# Nanobody design against a helical face of MtrR

This site on MtrR, a bacterial helix-turn-helix transcriptional regulator, mixes small alanines and larger hydrophobic side chains with histidines and charged residues. A nanobody has to cover the nonpolar surface while leaving each polar group either a partner or access to water.

Nothing here has been assayed: all structures and effects on binding are a model's predictions.

Target sequence: MLLPMNTETQHRKKDPIRLYQQLLESAAMIAGRDGIAALSLNAVAREAGVSKGGLLHHFPNKQALIYALFARLLAIMEEAIAALMQKDNISYGRFTRAYVNYLSALTDTQESRQLMVLSLAMPDEPVLRKCWRDWMLGHLANGDELDNSPTGTLVRYTADGIWLSELTEGITMSPEHRQALVDSLNKMTLPA

Starting nanobody: EVQLVESGGGLVQAGGSLRLFCAASGFTFRLSVMAWLRQAPGKRREWVADIFGPYITNYADSVKDRFTISRDNAKNTVSLQMNSLKPEDTAIYFCARPGDRVVIVGSRDPEIYAYWGQGTQVTVSS

Folding the sequences together gives this model.
Amino acid sequence: MLLPMNTETQHRKKDPIRLYQQLLESAAMIAGRDGIAALSLNAVAREAGVSKGGLLHHFPNKQALIYALFARLLAIMEEAIAALMQKDNISYGRFTRAYVNYLSALTDTQESRQLMVLSLAMPDEPVLRKCWRDWMLGHLANGDELDNSPTGTLVRYTADGIWLSELTEGITMSPEHRQALVDSLNKMTLPA
Amino acid sequence: EVQLVESGGGLVQAGGSLRLFCAASGFTFRLSVMAWLRQAPGKRREWVADIFGPYITNYADSVKDRFTISRDNAKNTVSLQMNSLKPEDTAIYFCARPGDRVVIVGSRDPEIYAYWGQGTQVTVSS
Repeated sequence: MLLPMNTETQHRKKDPIRLYQQLLESAAMIAGRDGIAALSLNAVAREAGVSKGGLLHHFPNKQALIYALFARLLAIMEEAIAALMQKDNISYGRFTRAYVNYLSALTDTQESRQLMVLSLAMPDEPVLRKCWRDWMLGHLANGDELDNSPTGTLVRYTADGIWLSELTEGITMSPEHRQALVDSLNKMTLPA
Repeated sequence: EVQLVESGGGLVQAGGSLRLFCAASGFTFRLSVMAWLRQAPGKRREWVADIFGPYITNYADSVKDRFTISRDNAKNTVSLQMNSLKPEDTAIYFCARPGDRVVIVGSRDPEIYAYWGQGTQVTVSS
């Protein structure tokens, strides 16, 4: 159904969570497609097909949209990493292995482009940088000795490098070379 | 089960300060969105502030620069430091969070919150 026949008799039947999600999905689409500079309250309202007033009820300014986008993407990443950790039977290096495998699976996805756009915005957003660092430190505090070792750091930084280089330089490695690199990183997280 | 328990309310003179606390249990706290809302006598519930992680915070215009929301993930608590209190800040203050399926930050709509504490009374006398 496109619209209720008589909205005056619908006792607030619109789902405010669904409206919020719709606005944020529209913001994510604009940011991933056109970059953060193209993101504006008017553009999001237009993309989502809602009034400016309806949008302002949730997002008073562009910074609120950027914060909400980052919070959404961080929550999605955390869920995916937690799921990878849950099905990993080897506790040694479990977080670092999940981190590597999550990032390596992000190729050619809209989520990967959205994450890159927000990552490139982080130099100008100290709050987002602190949130990312806090997320990482929280996992390391619960992590094991590999996660907290120079080897764990090397593996995670290399995974970051693969992800970033593919987004900025394009695909420069053969699929076989890339898989060998990922396999080597995973092997470095396993007990001797 | 999710449980939210507020404390720290009381009577205070205009210009004074109070700190509210919310003890949380029954869910994964570290990456949850936590919020404070308030309801003045005869008024609808009003969103006051929310926090995602320790650093992403949003505030209603009426409390910005006077109130500070913070969280302690080790103790599973959310705090609201309220400075420069005014008589119009008099209300029952509720700790709340959205449902589990979506991260919602900065929304002013009280209807997005699925879990609520019992509330704590703050009274600011002139």

Residues are numbered sequentially along each chain, without an antibody numbering scheme.

In the starting complex, the binder's CDR1 places Leu31 against target Glu78 and Trp135. CDR2 spans the target helices carrying Ala71 and Cys131, while CDR3 covers target Pro16, Ile17, Tyr20 and Gln21 and extends to His57, His58 and Ala75. Each round compares a variant with the incumbent, the best design so far, and mutations always refer to the binder.

## The CDR3 backbone at target Tyr20

In round 1, p.Val105Met ranks about level with the starting design, which remains the incumbent. Valine and methionine both hydrogen-bond to target Tyr20 through the backbone, which may explain why the exchange is tolerated. The binder loses some packing elsewhere, against target Tyr20, His57 and Ala75, at no evident net cost.

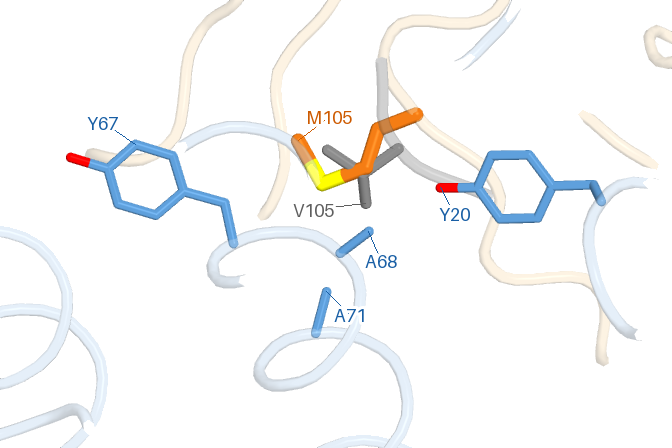
The p.Val105Met mutation, with the old side chain in gray, the new one in orange, and target Tyr20, Tyr67, Ala68 and Ala71 in blue. In every panel, a dashed line is a polar contact in that particular model; the description keeps to bonds found in a majority of the models.

## The target helix from Ala71 to Glu78

Round 2 pairs p.Phe52Trp with p.Val103Ile and ranks far lower. In the incumbent, binder Phe52 rests on target Ala71 and Leu74, and binder Val103 on Ala71 and Ala75. The variant cannot be placed reliably, so its contacts are unknown. Both side chains grow and could crowd the helix, but neither mutation can be blamed individually.

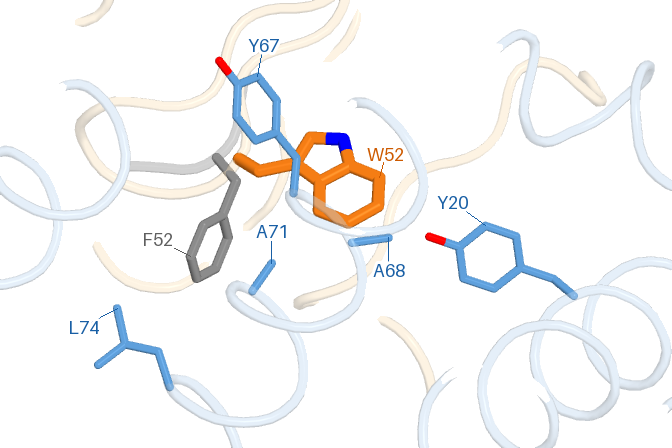
The p.Phe52Trp mutation, with the variant overlaid on the incumbent's pose, beside target Tyr67, Ala71 and Leu74.

The p.Arg30Leu mutation of round 3 is computed to be unfavorable. Binder Arg30 only grazes a target patch that includes Glu78, Asp134 and Trp135, and the leucine variant has no dependable binding geometry. A positive charge may suit this acidic neighborhood even without close contact.

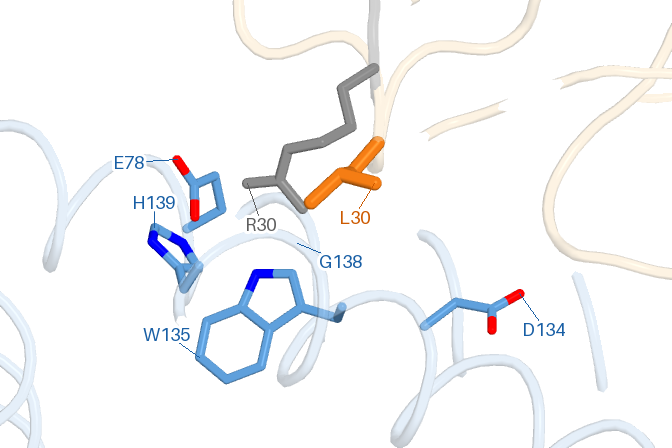
The p.Arg30Leu site, with target Glu78, Asp134, Trp135 and His139.

## CDR3 near target His58 and CDR2 on Ala71

With p.Gly106Tyr, round 4 ranks far below the incumbent. Binder Gly106 makes only glancing contact with target His58, and no trustworthy complex emerges with tyrosine. Glycine permits backbone angles and close approaches that other residues resist, and the loop may rely on that freedom.

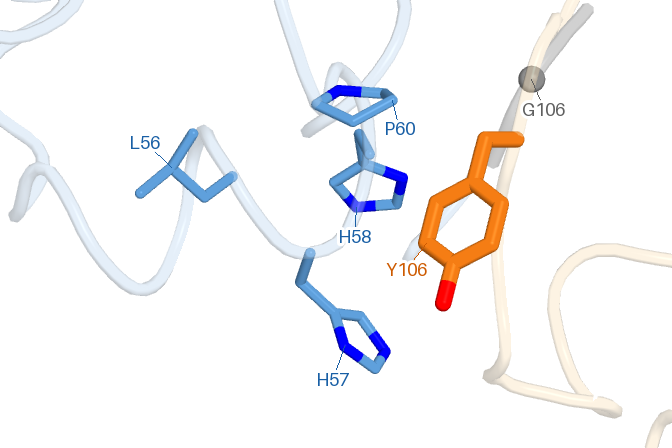
The p.Gly106Tyr mutation beside target His57, His58 and Pro60.

Round 5 introduces p.Phe52Leu, which is computed to be strongly unfavorable. The binder's phenyl ring covers target Ala71 and Leu74, whereas the leucine variant's placement is uncertain. Leucine is also hydrophobic, so the ring's flat shape and reach probably matter.

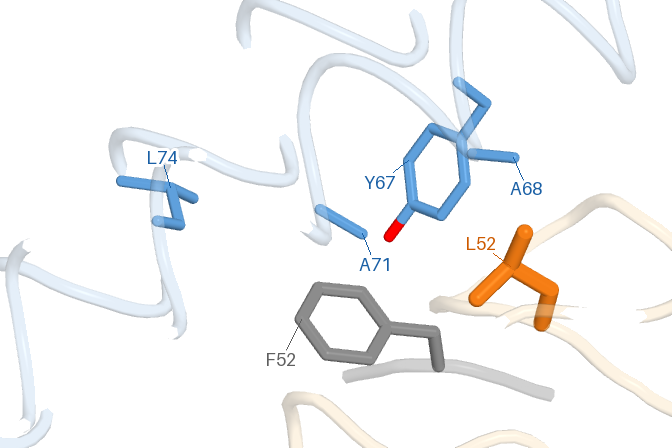
The p.Phe52Leu site, with target Tyr67, Ala68, Ala71 and Leu74.

## CDR3 between target Ile17 and His58

In round 6, p.Val102Leu ranks higher and becomes the incumbent. Binder Val102 touches target Ile17 and Gln21, while leucine keeps only Ile17. Elsewhere, binder Leu31 gains packing on target Leu74 and binder Val105 on target Ala68, although binder Ser107 loses its hydrogen bond to target His58. The longer side chain may seat the nanobody differently, since its own contacts do not explain the gain.

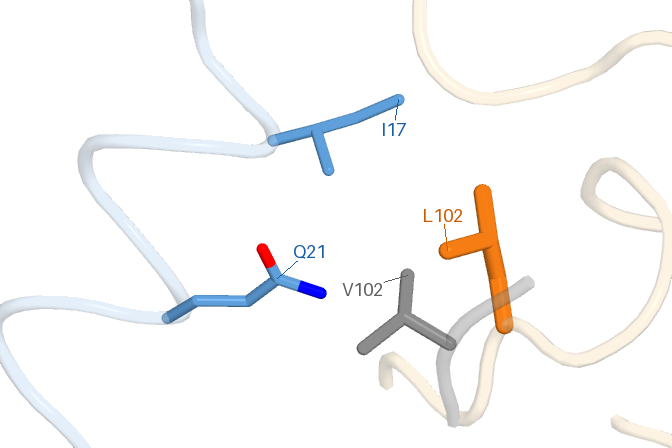
The p.Val102Leu mutation beside target Ile17 and Gln21.

Round 7, p.Gly106Ser, ranks far lower than this new incumbent. The binder's glycine just brushes target His57 and His58, and serine leaves the complex poorly defined. Because serine is small, a backbone requirement seems likelier than simple crowding against the target.

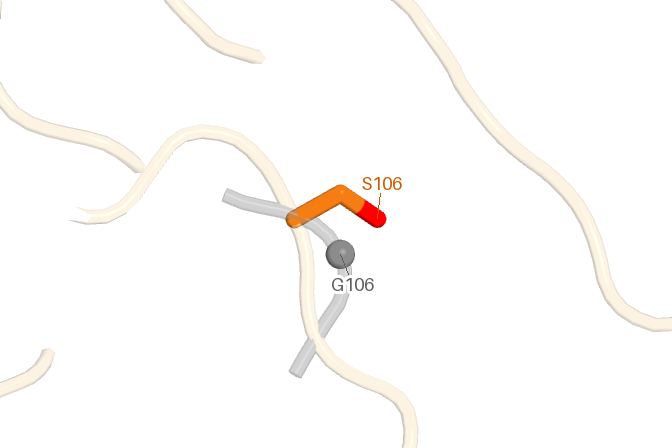
The p.Gly106Ser site, with no target residue near enough to be drawn.

## CDR2 between target Tyr67 and Cys131

The p.Ile56Leu mutation in round 8 is computed to be unfavorable. Binder Ile56 lies against target Tyr67 and Cys131, and leucine adds Phe70 and Val127 to these. Binder Ser107 also recovers its hydrogen bond to target His58, but binder Leu31 loses its packing on target Leu74 and Trp135. Moving the side chain's branch point may trade fit at CDR1 for contact at CDR2, so a residue that touches more need not improve the design.

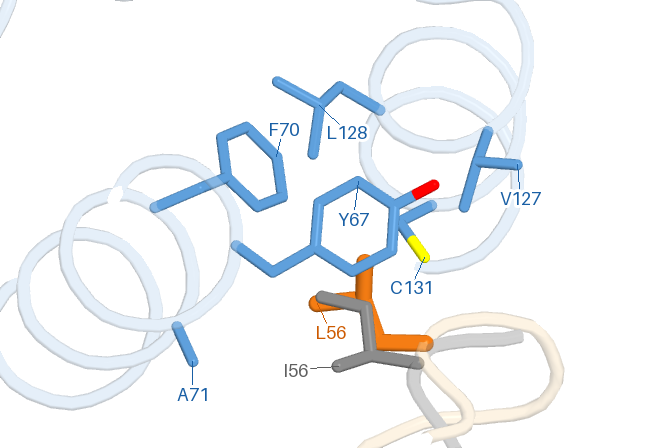
The p.Ile56Leu mutation among target Tyr67, Phe70, Val127 and Cys131.

## The middle of CDR3 around target Tyr20

Round 9 makes p.Gly106His and ranks much lower. Where binder Gly106 skirts target His57 and His58, histidine yields no credible arrangement. Tyrosine, serine and histidine differ widely in size and polarity, so the loss of glycine itself is the likeliest common cause.

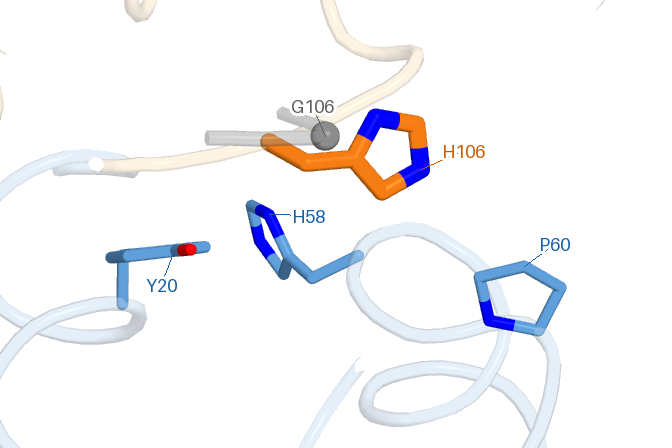
The p.Gly106His site, with target Tyr20, His58 and Pro60.

In round 10, p.Ile104Leu is computed to be unfavorable. Binder Ile104 bridges target Ile17 and Tyr20, but leucine holds only Tyr20, and binder Leu31 loses contact with target Leu74. As the side chains are isomers, the difference points to shape: isoleucine's branch near the backbone appears better placed for this surface.

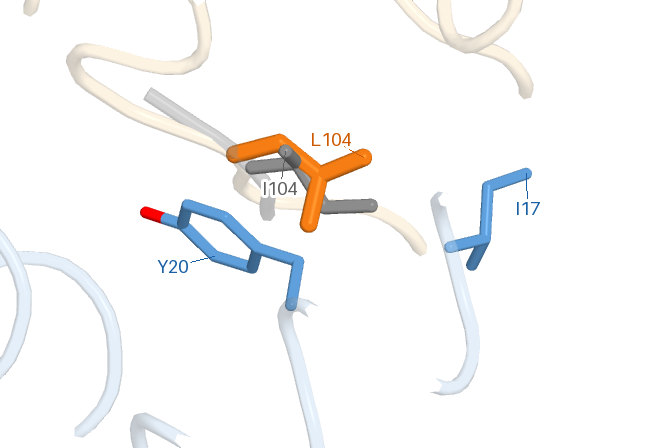
The p.Ile104Leu mutation next to target Ile17 and Tyr20.

The round 11 variant, p.Val105Arg, ranks far lower. In the incumbent, binder Val105 combines its backbone hydrogen bond to target Tyr20 with packing on Ala68, while the arginine variant has no reliable placement. Methionine is also long and is tolerated in the starting design, which suggests that the trouble is bringing a charge onto a nonpolar patch.

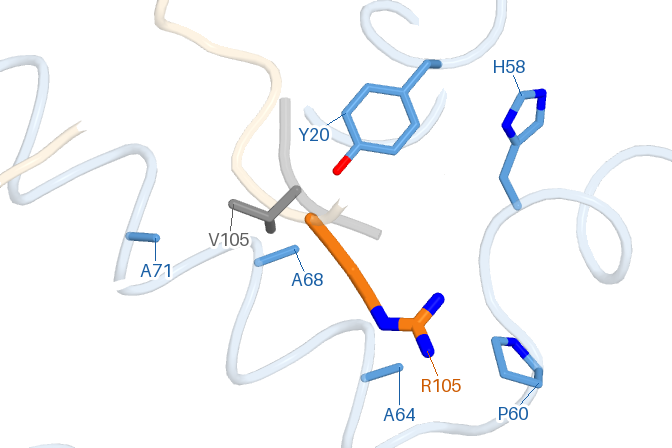
The p.Val105Arg site, with target Tyr20, His58, Ala64, Ala68 and Ala71.

For round 12, p.Ile104Tyr is computed to be strongly unfavorable. The incumbent's contacts with target Ile17 and Tyr20 give way to a complex too uncertain to interpret. Together with the leucine result, this suggests a closely fitted space that accommodates a bulky ring poorly.

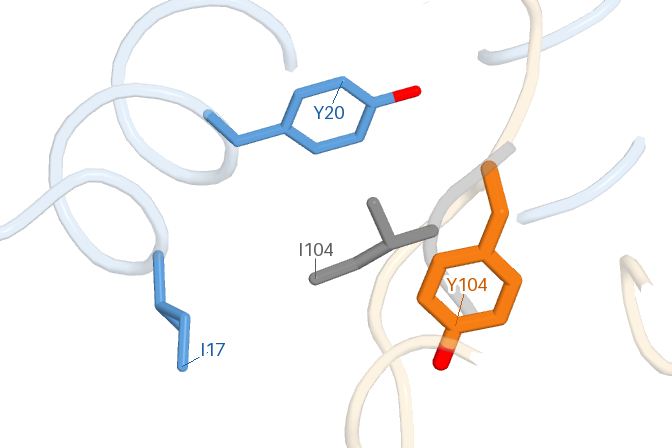
The p.Ile104Tyr mutation, drawn with target Ile17 and Tyr20.

## The CDR3 flanks at target Pro16, Ile17 and His58

Round 13 brings p.Glu111Arg, which ranks higher and is carried forward with Leu102. Binder Glu111 scarcely reaches target Pro16, whereas arginine lies against it. Nearby, binder Ser107 gains packing and a hydrogen bond with target His58, and binder Arg108 forms a backbone-to-backbone hydrogen bond with target His57. Binder Leu31 gives up target Leu74 and Trp135. Arginine's long aliphatic stem plausibly suits the proline ring and steadies the loop, though the charge reversal could also contribute.

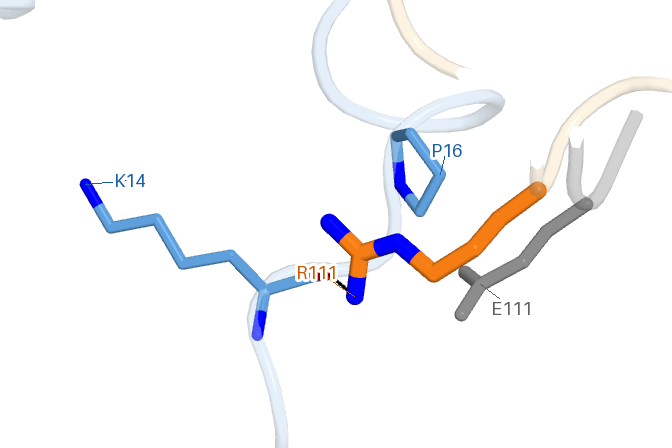
The p.Glu111Arg mutation beside target Lys14 and Pro16.

In round 14, the reversion p.Leu102Val ranks lower, so leucine stays. Either residue contacts target Ile17. With valine, binder Arg30 even gains a salt bridge to target Glu78, and binder Leu31 returns to target Leu74 and Trp135. These contacts do not account for the outcome, but the preference for leucine holds with either glutamate or arginine at binder position 111.

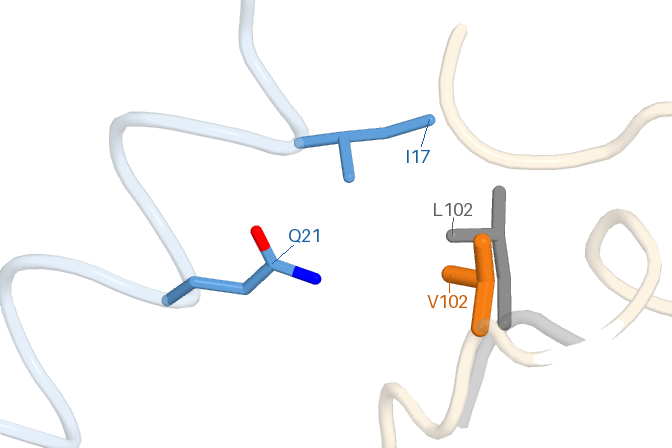
The p.Leu102Val site, with target Ile17 and Gln21.

Round 15 combines p.Arg101Lys and p.Ser107Asn, and the pair is computed to be unfavorable. Lysine preserves the binder's salt bridge to target Glu79. Asparagine still touches target Tyr20 and hydrogen-bonds to His58, but no longer packs against that histidine, and the backbone-to-backbone bond between binder Arg108 and target His57 disappears. A looser fit along the histidines is a possible cause, although the mutations' effects cannot be separated.

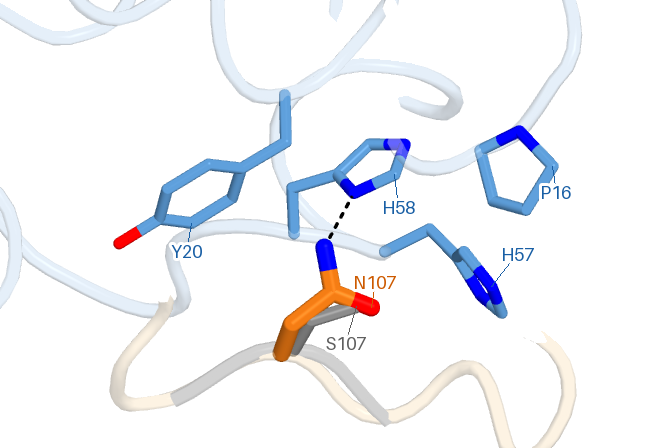
The p.Ser107Asn mutation among target Pro16, Tyr20, His57 and His58.

## The target helices bearing Ala75 and Asp134

In round 16, p.Pro54Ala and p.Val103Tyr together rank higher, and both are kept. Binder Tyr103 retains valine's contacts with target Ala71 and Ala75 and extends to Arg72. Binder Ala54 largely relinquishes proline's contact with target Asp134, while neighboring Tyr55 gains a hydrogen bond to that aspartate.

Elsewhere, binder Ser107 now bonds to target His58 through the backbone instead, binder Arg101 loses its salt bridge to target Glu79, and binder Leu102 leaves target Ile17. A broad ring may cover the shallow alanine surface better, and removing proline may let CDR2 adjust, but neither mutation is tested alone.

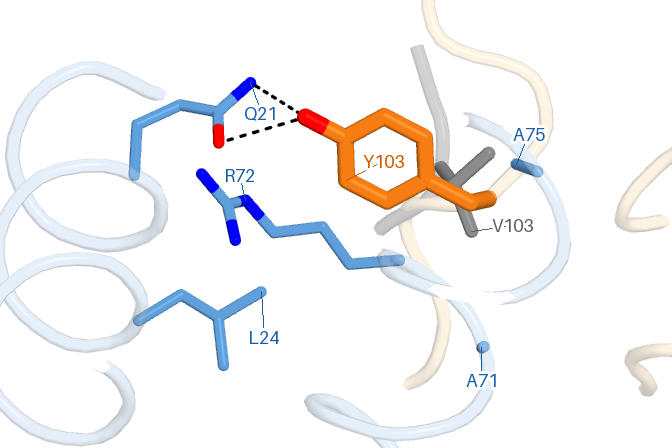
The p.Val103Tyr mutation, with target Gln21, Leu24, Ala71, Arg72 and Ala75.

## The whole interface

The best design overall carries p.Pro54Ala, p.Val102Leu, p.Val103Tyr and p.Glu111Arg. It ranks far higher than the start, and its interface is predicted with moderate confidence.

Final nanobody: EVQLVESGGGLVQAGGSLRLFCAASGFTFRLSVMAWLRQAPGKRREWVADIFGAYITNYADSVKDRFTISRDNAKNTVSLQMNSLKPEDTAIYFCARPGDRLYIVGSRDPRIYAYWGQGTQVTVSS

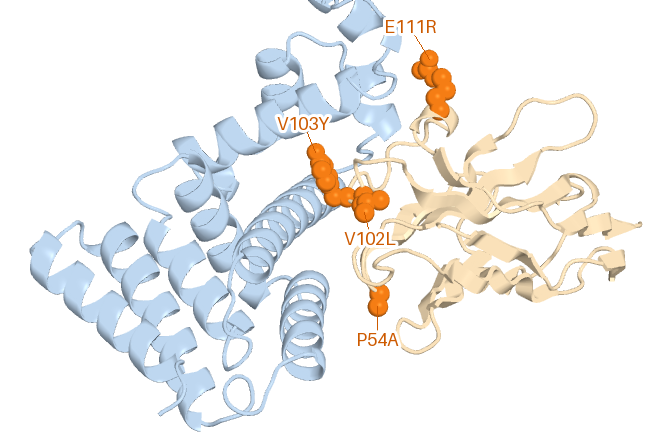
The final complex, with the target in pale blue, the binder in pale orange and the side chains that differ from the start as orange spheres.

The predictions favor a binder with closely fitted hydrophobic side chains: Phe52 on target Ala71, Ile56 between target Tyr67 and Cys131, and Ile104 across target Ile17 and Tyr20. They also favor glycine at binder position 106 and a nonpolar residue at 105, whose backbone bonds to target Tyr20.

Around this center, the preferred binder has leucine at 102, Arg111 against target Pro16, and Ser107 and Arg108 bonded along the target histidines. Ala54 and Tyr103 are supported only as a pair.

The predictions weigh against replacing binder Gly106, putting leucine at 30, 52, 56 or 104, or introducing tyrosine at 104 or arginine at 105. They also disfavor the binder combinations Trp52 with Ile103 and Lys101 with Asn107.